Student: What is the target, and where does the binder sit?

Tutor: It is a nucleotidyltransferase domain-containing protein from a Candidatus Rokubacteria bacterium. Our nanobody is modelled against its first helix, a short helical turn and a strand near the C-terminus. All structures and outcomes here come from computer prediction, not from experiment.

Student: I'll number each chain sequentially. The target is: MSLSAPATTRARALERVREIIFQVLDDRDVRVYLFGSSVTGRVRRSSDIDVAIDPLHVHTFPSALLAELRERLEESEVPYDVDIVDLSVASPEIRARIEREGLLWRG

The starting nanobody is: EVQLLESGGGLVQPGGSLRLSCAASGRPLYLFPMGWFRQAPGKGREFVATISLSGDTTYYGDSVKGRFTISRDNSKNTAYLQMNSLRAEDTAVYYCAALHYLDDYYYDPKRYNYWGQGTQVTVSS

The predicted pose of the binder on its target:
């Protein structure tokens, strides 16, 4: 039996969300950020998990892929709502805030 | 930005034990997989151990397996390295490090995004 930090529901949820996102996105050139309360440390038990995606070499993220991502996250055992923000259609202010405050998971 | 600060280093006799701590500030530690590396004089940084966000997955360098244990307490924003059965070749500056996500290259120091300042461990008679 290995020594480990106490198990935390939120840390496991973050790992699972990241796994799902990376599986769906595969090798695509897509930047992924965690943002919102998850990165500020102001997490309450019911806080959402907020993820932003940014397709680096196309004008918009494919709608079918975005729908698949949301479906996989809805069907997962993750006990938090996961919100996906598509930066390719976000306002410049929202993009700038996420780029400034977010934690880059991939890109 | 997460800031990392190691503590717990010192002088110890062969066969002894030390526990290193890595305190994080700036961002919550549970956002980051964590690792420990060490650097002896004249050598590069050697992988020691890494641990996933939840603590469910750990990896160790071959030279420390069975003697060292990495752990984390996300509620205290701290990671640990328990070092038992210390040997002279364990003498080094030990660094804690964090990365954005854990992949197959967990042993490569270039994959780690944030580094502490290091703490000296000296094992001698």
């Amino acid at each position: 039996m290995s020594l480990s930090a106490p198990a935390t529901t939120r840390a496991r949820a973050l790992e699972r969300v990241r796994e799902i996102i990376f599986q769906v996105l595969d090798d695509r050139d897509v930047r992924v950020y965690l943002f919102g309360s998850s990165v500020t440390g102001r997490v309450r038990r019911s806080s959402d998990i907020d993820v932003a995606i940014d397709p680096l070499h196309v004008h918009t993220f494919p709608s079918a892929l975005l729908a698949e991502l949301r479906e996989r996250l809805e069907e997962s055992e993750v006990p938090y709502d996961v919100d996906i923000v598509d930066l390719s259609v976000a306002s410049p202010e929202i993009r700038a805030r996420i780029e400034r405050e977010g934690l880059l998971w991939r890109g | 930005e997460v800031q990392l600060l190691e503590s717990g280093g010192g002088l110890v006799q062969p066969g002894g034990s030390l526990r290193l701590s890595c305190a994080a500030s700036g961002r919550p530690l549970y956002l980051f997989p964590m690792g420990w590396f060490r650097q002896a004089p004249g050598k590069g940084r050697e992988f020691v151990a890494t641990i996933s966000l939840s603590g469910d997955t750990t990896y160790y360098g071959d030279s420390v397996k069975g003697r060292f244990t990495i752990s984390r307490d996300n509620s205290k924003n701290t990671a640990y390295l328990q070092m038992n059965s210390l040997r002279a070749e364990d003498t080094a500056v030990y660094y804690c490090a964090a990365l954005h996500y854990l992949d197959d290259y967990y042993y490569d120091p270039k994959r780690y995004n944030y580094w502490g300042q290091g703490t000296q461990v000296t094992v001698s008679s």

What does R27D do in the binder's CDR1?

Tutor: It scores far below the start. R27 hydrogen-bonds to the backbone of target E101, and with aspartate the model cannot place the binder reliably. A short, acidic side chain probably cannot stand in for that long donor.

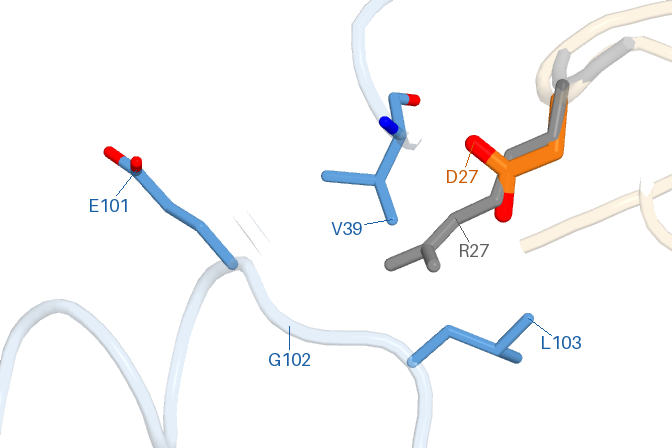
R27D overlaid on the earlier pose near target E101 and G102, with the old side chain gray, the new orange and target residues blue. Each close-up shows one of several predicted models, with close polar atoms joined by dashes; the description keeps to bonds found in a majority of the models.

Student: And L53V, in CDR2?

Tutor: The modelled interaction gets much weaker. L53 rests against target E15 and hydrogen-bonds to it through the backbone, while valine leaves the pose uncertain. Branching right beside the backbone may be awkward here.

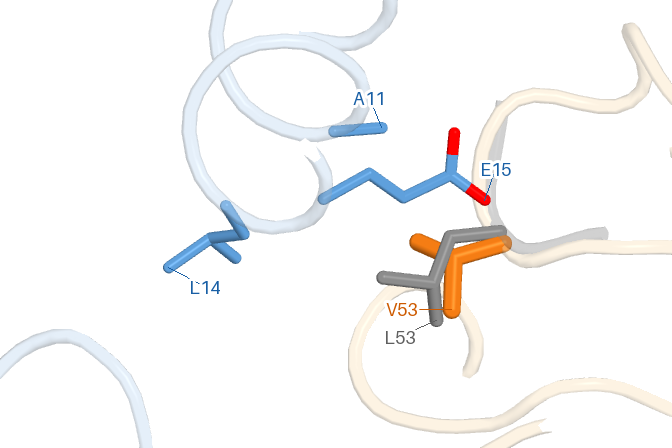
L53V beside target A11, L14 and E15.

Student: What about L53N?

Tutor: It scores above the start and becomes the working design. Asparagine keeps both kinds of contact with E15. Binder Y30 and S54 now also reach target A11, and framework N74 meets target A7, suggesting a closer seat on the helix.

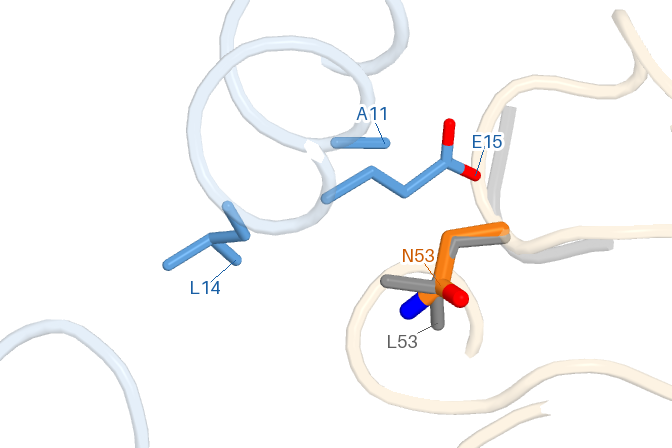
L53N with target A11, L14 and E15.

Student: How does P33A/N53L/H100P fare?

Tutor: The modelled interaction gets stronger, so this is now the working design. Position 33 has no steady contact either way, and the restored leucine still holds E15. In CDR3, H100 lay against target L103 and hydrogen-bonded to the L104 backbone, whereas proline only grazes L104 and W105. Binder L31 gains target S38 and L103, while Y30 loses A11 and Y101 loses W105. No single mutation can take the credit.

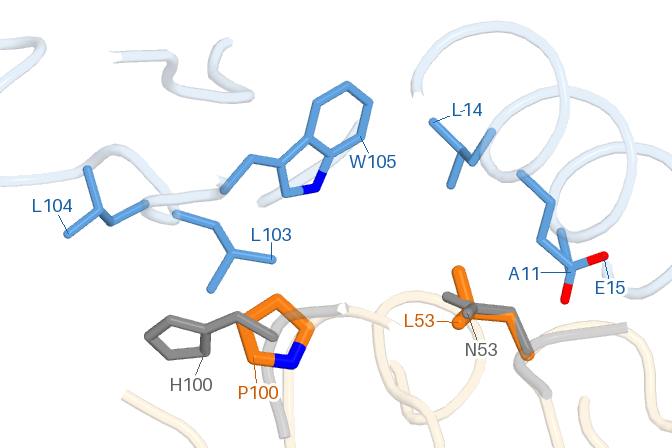
N53L and H100P, with target E15 and L103 to W105.

Student: What happens with S54N?

Tutor: This mutant falls far below the working design. S54 nestles against target A11 and R12, hydrogen-bonding to E15 through both backbone and side chain. Asparagine yields no dependable pose, perhaps because the spot is too tight for it.

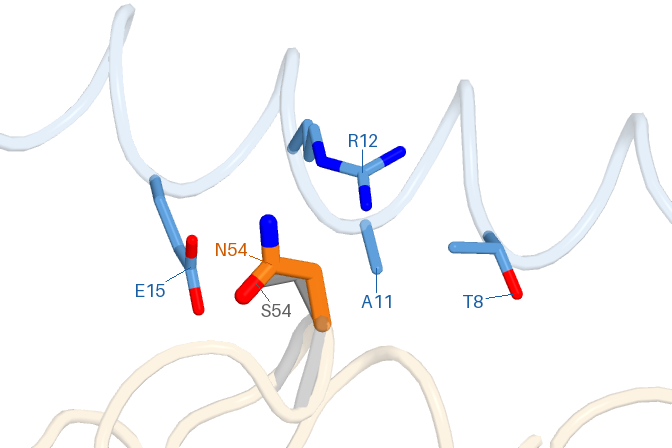
S54N overlaid on the earlier pose by target A11, R12 and E15.

Student: And P100Y?

Tutor: The modelled interaction weakens. Tyrosine lies against target L103 and L104, making fuller contact than proline, so contacts don't explain the loss. Proline may help by shaping the loop.

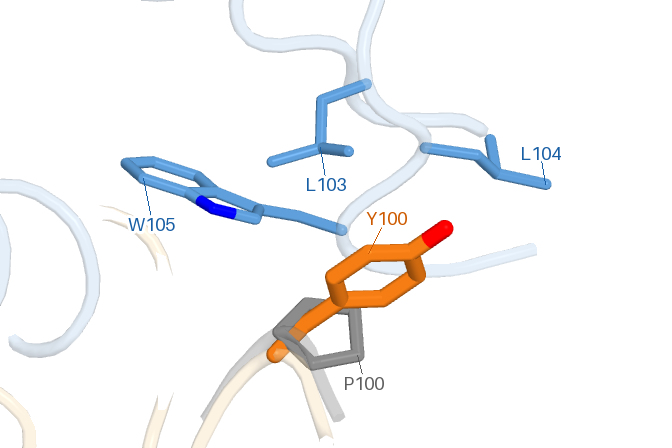
P100Y next to target L103, L104 and W105.

Student: What does D56V do?

Tutor: It scores far lower. Binder D56 forms a salt bridge with target R12, despite sitting near the similarly charged E15. With valine the binder has no clear placement, suggesting that the bridge outweighs the repulsion.

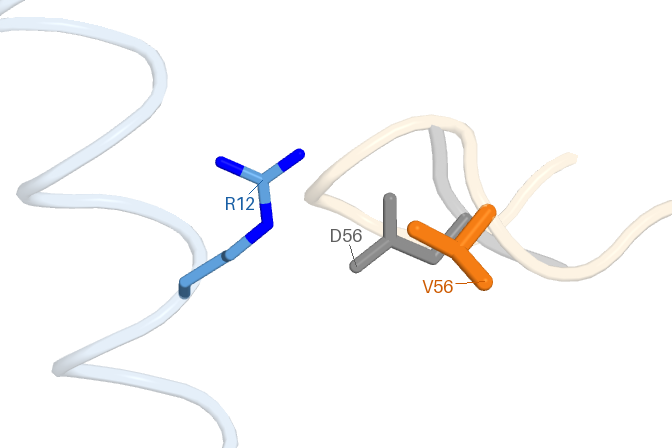
D56V overlaid on the earlier pose beside target R12.

Student: How about S54D?

Tutor: It lands below the working design. Aspartate makes a salt bridge with R12, but gives up serine's hydrogen bonds to E15 and its contact with A11, and brings negative charge near E15. As with asparagine, a larger side chain seems a poor substitute for the small hydroxyl.

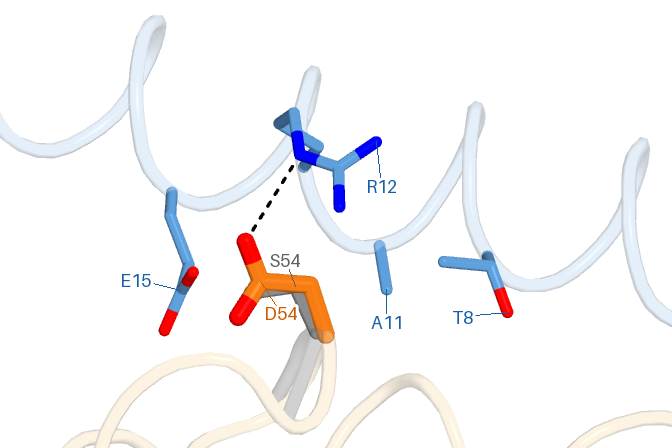
S54D among target A11, R12 and E15.

Student: And L53I?

Tutor: The modelled interaction becomes much weaker. Isoleucine keeps the E15 contacts and touches A11, but binder Y30, L31 and S54 lose target R10, S38 and A11 respectively. Like valine, it branches at the beta carbon, which may disturb how the loop sits. Leucine and asparagine branch farther out.

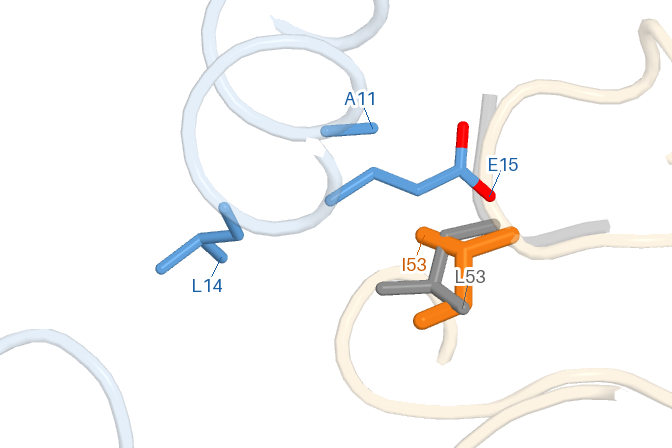
L53I against target A11, L14 and E15.

Student: What comes of S52K?

Tutor: It scores far below the working design. Serine only brushes target E15, and lysine does no more, forming no salt bridge. Binder N74 also loses target A7. These small changes don't explain so large a drop.

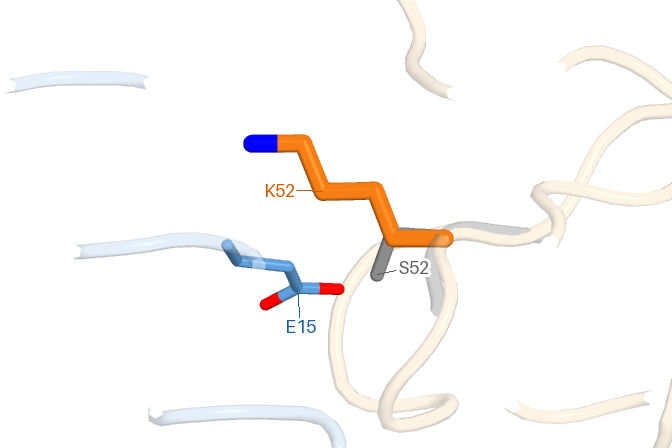
S52K near target E15.

Student: What about Y30V/Y101W/Y114W?

Tutor: The modelled interaction is much weaker. Binder Y30 spans target A7, R10 and L14, while valine reaches only A11. At 101, tryptophan keeps target R18 but trades F22 for W105. Position 114 still just skims L103, and N74 loses A7. Losing the broad tyrosine ring on the helix could matter, but the mutations aren't separated.

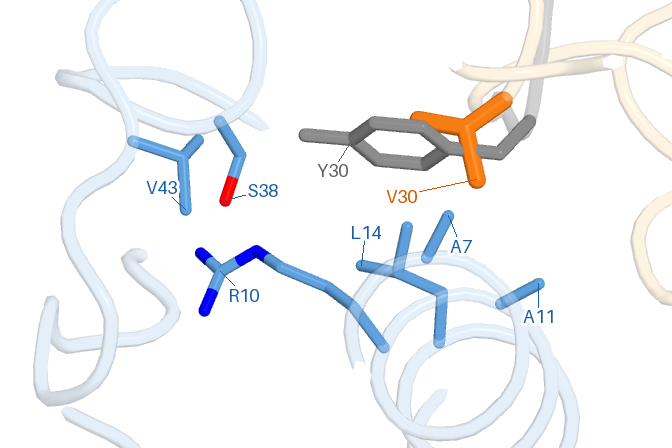
Y30V with target A7, R10, A11 and L14.

Student: And R27D on the current working design?

Tutor: Again it scores far lower. Here arginine hydrogen-bonds to the backbones of both target E101 and G102, and aspartate once more leaves the pose unresolved. The dependence seems to persist in this background.

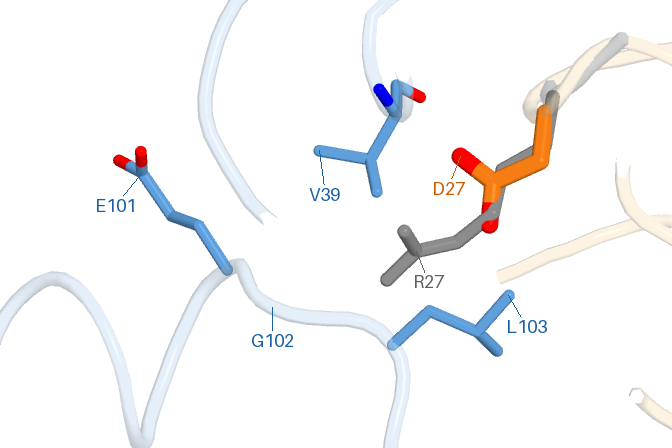
R27D overlaid on the earlier pose by target E101 and G102.

Student: What does L31G do?

Tutor: The modelled interaction weakens sharply. Binder L31 sits against target S38, V39 and L103, whereas glycine hardly reaches L34 and L103. L53 gains A11 and L14, but Y30 loses R10 and L14. Removing the side chain probably leaves a largely hydrophobic patch unfilled.

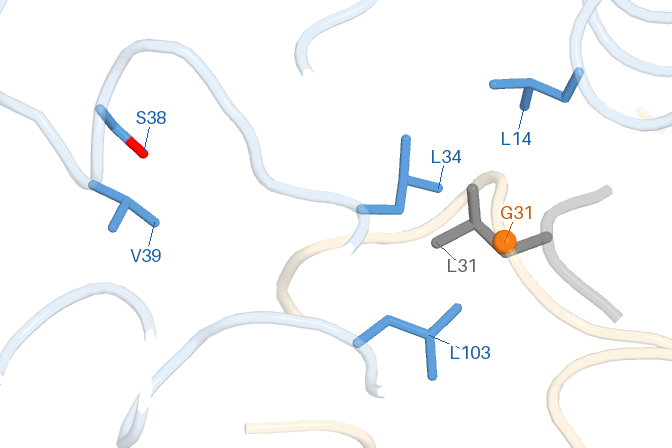
L31G facing target L34, S38, V39 and L103.

Student: And L31V?

Tutor: That scores above the working design and replaces it. Valine gives up S38 and V39 but fits against target L34 and L103. Binder P28 picks up V39, and P100 settles onto L103. A compact hydrophobic group may fill the patch while letting its neighbours approach.

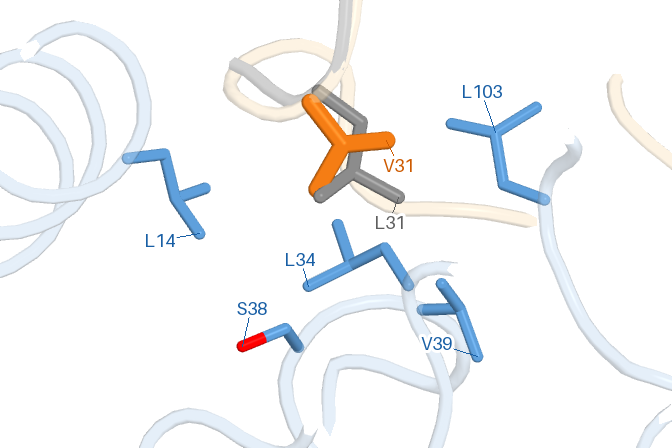
L31V with target L34, S38, V39 and L103.

Student: How does R27S/F32G/L53E do?

Tutor: It scores far below, with no trustworthy pose. The mutations remove R27's donor to target E101, take away the F32 ring that touches L103, and put an acid beside E15. Any of these could contribute.

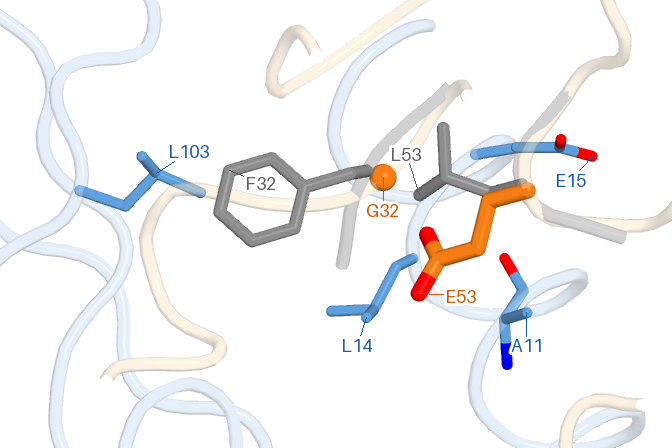
L53E and F32G overlaid on the earlier pose near target E15 and L103.

Student: And Y114G?

Tutor: The modelled interaction is about unchanged, and the working design stays. Binder Y114 only grazes target L103, and glycine makes no steady contact, so the ring seems dispensable at the interface. Binder S52 loses a hydrogen bond to E15 without evident cost.

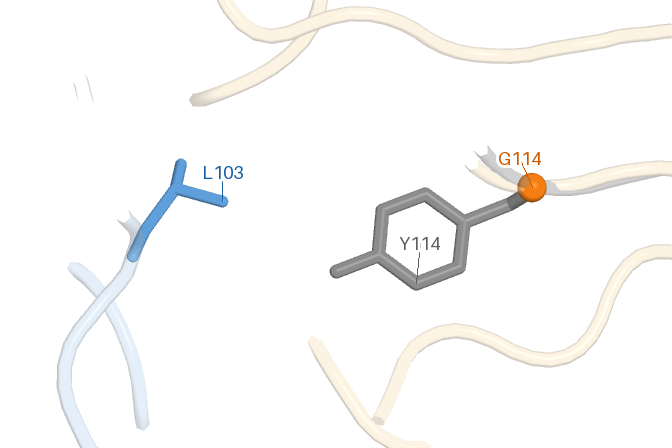
Y114G near target L103.

Student: Which design comes out best overall?

Tutor: The one carrying L31V/P33A/H100P, which scores far above the start and has a confidently predicted interface: EVQLLESGGGLVQPGGSLRLSCAASGRPLYVFAMGWFRQAPGKGREFVATISLSGDTTYYGDSVKGRFTISRDNSKNTAYLQMNSLRAEDTAVYYCAALPYLDDYYYDPKRYNYWGQGTQVTVSS

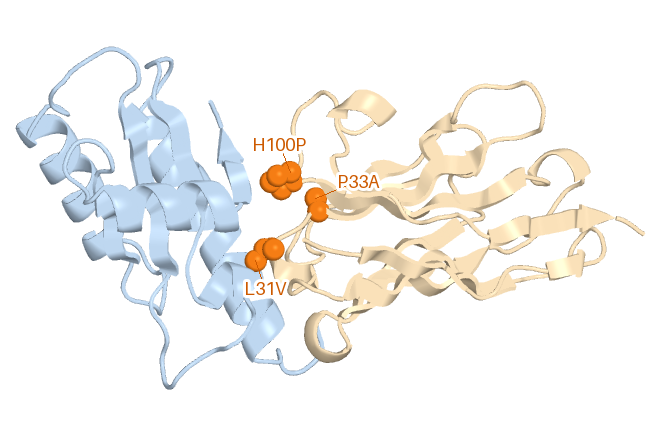
The final complex, with the target pale blue, the binder pale orange and side chains changed from the start as orange spheres.

Student: So what does this target want from a binder?

Tutor: Along the helix, the predictions favor a small hydroxyl at binder position 54 for target E15, and aspartate at 56 for R12. Position 53 suits leucine or asparagine. Binder Y30 and Y101 also cover the helix, though neither is changed alone.

Around the strand, they favor arginine at 27 for the backbone of target E101, a compact hydrophobic residue at 31 for L34 and L103, and proline over tyrosine at 100. Binder F32 adds contact with L103, while 114 seems to matter little.

They disfavor aspartate at 27, glycine at 31, lysine at 52, beta-branching at 53, asparagine or aspartate at 54, and losing the acid at 56.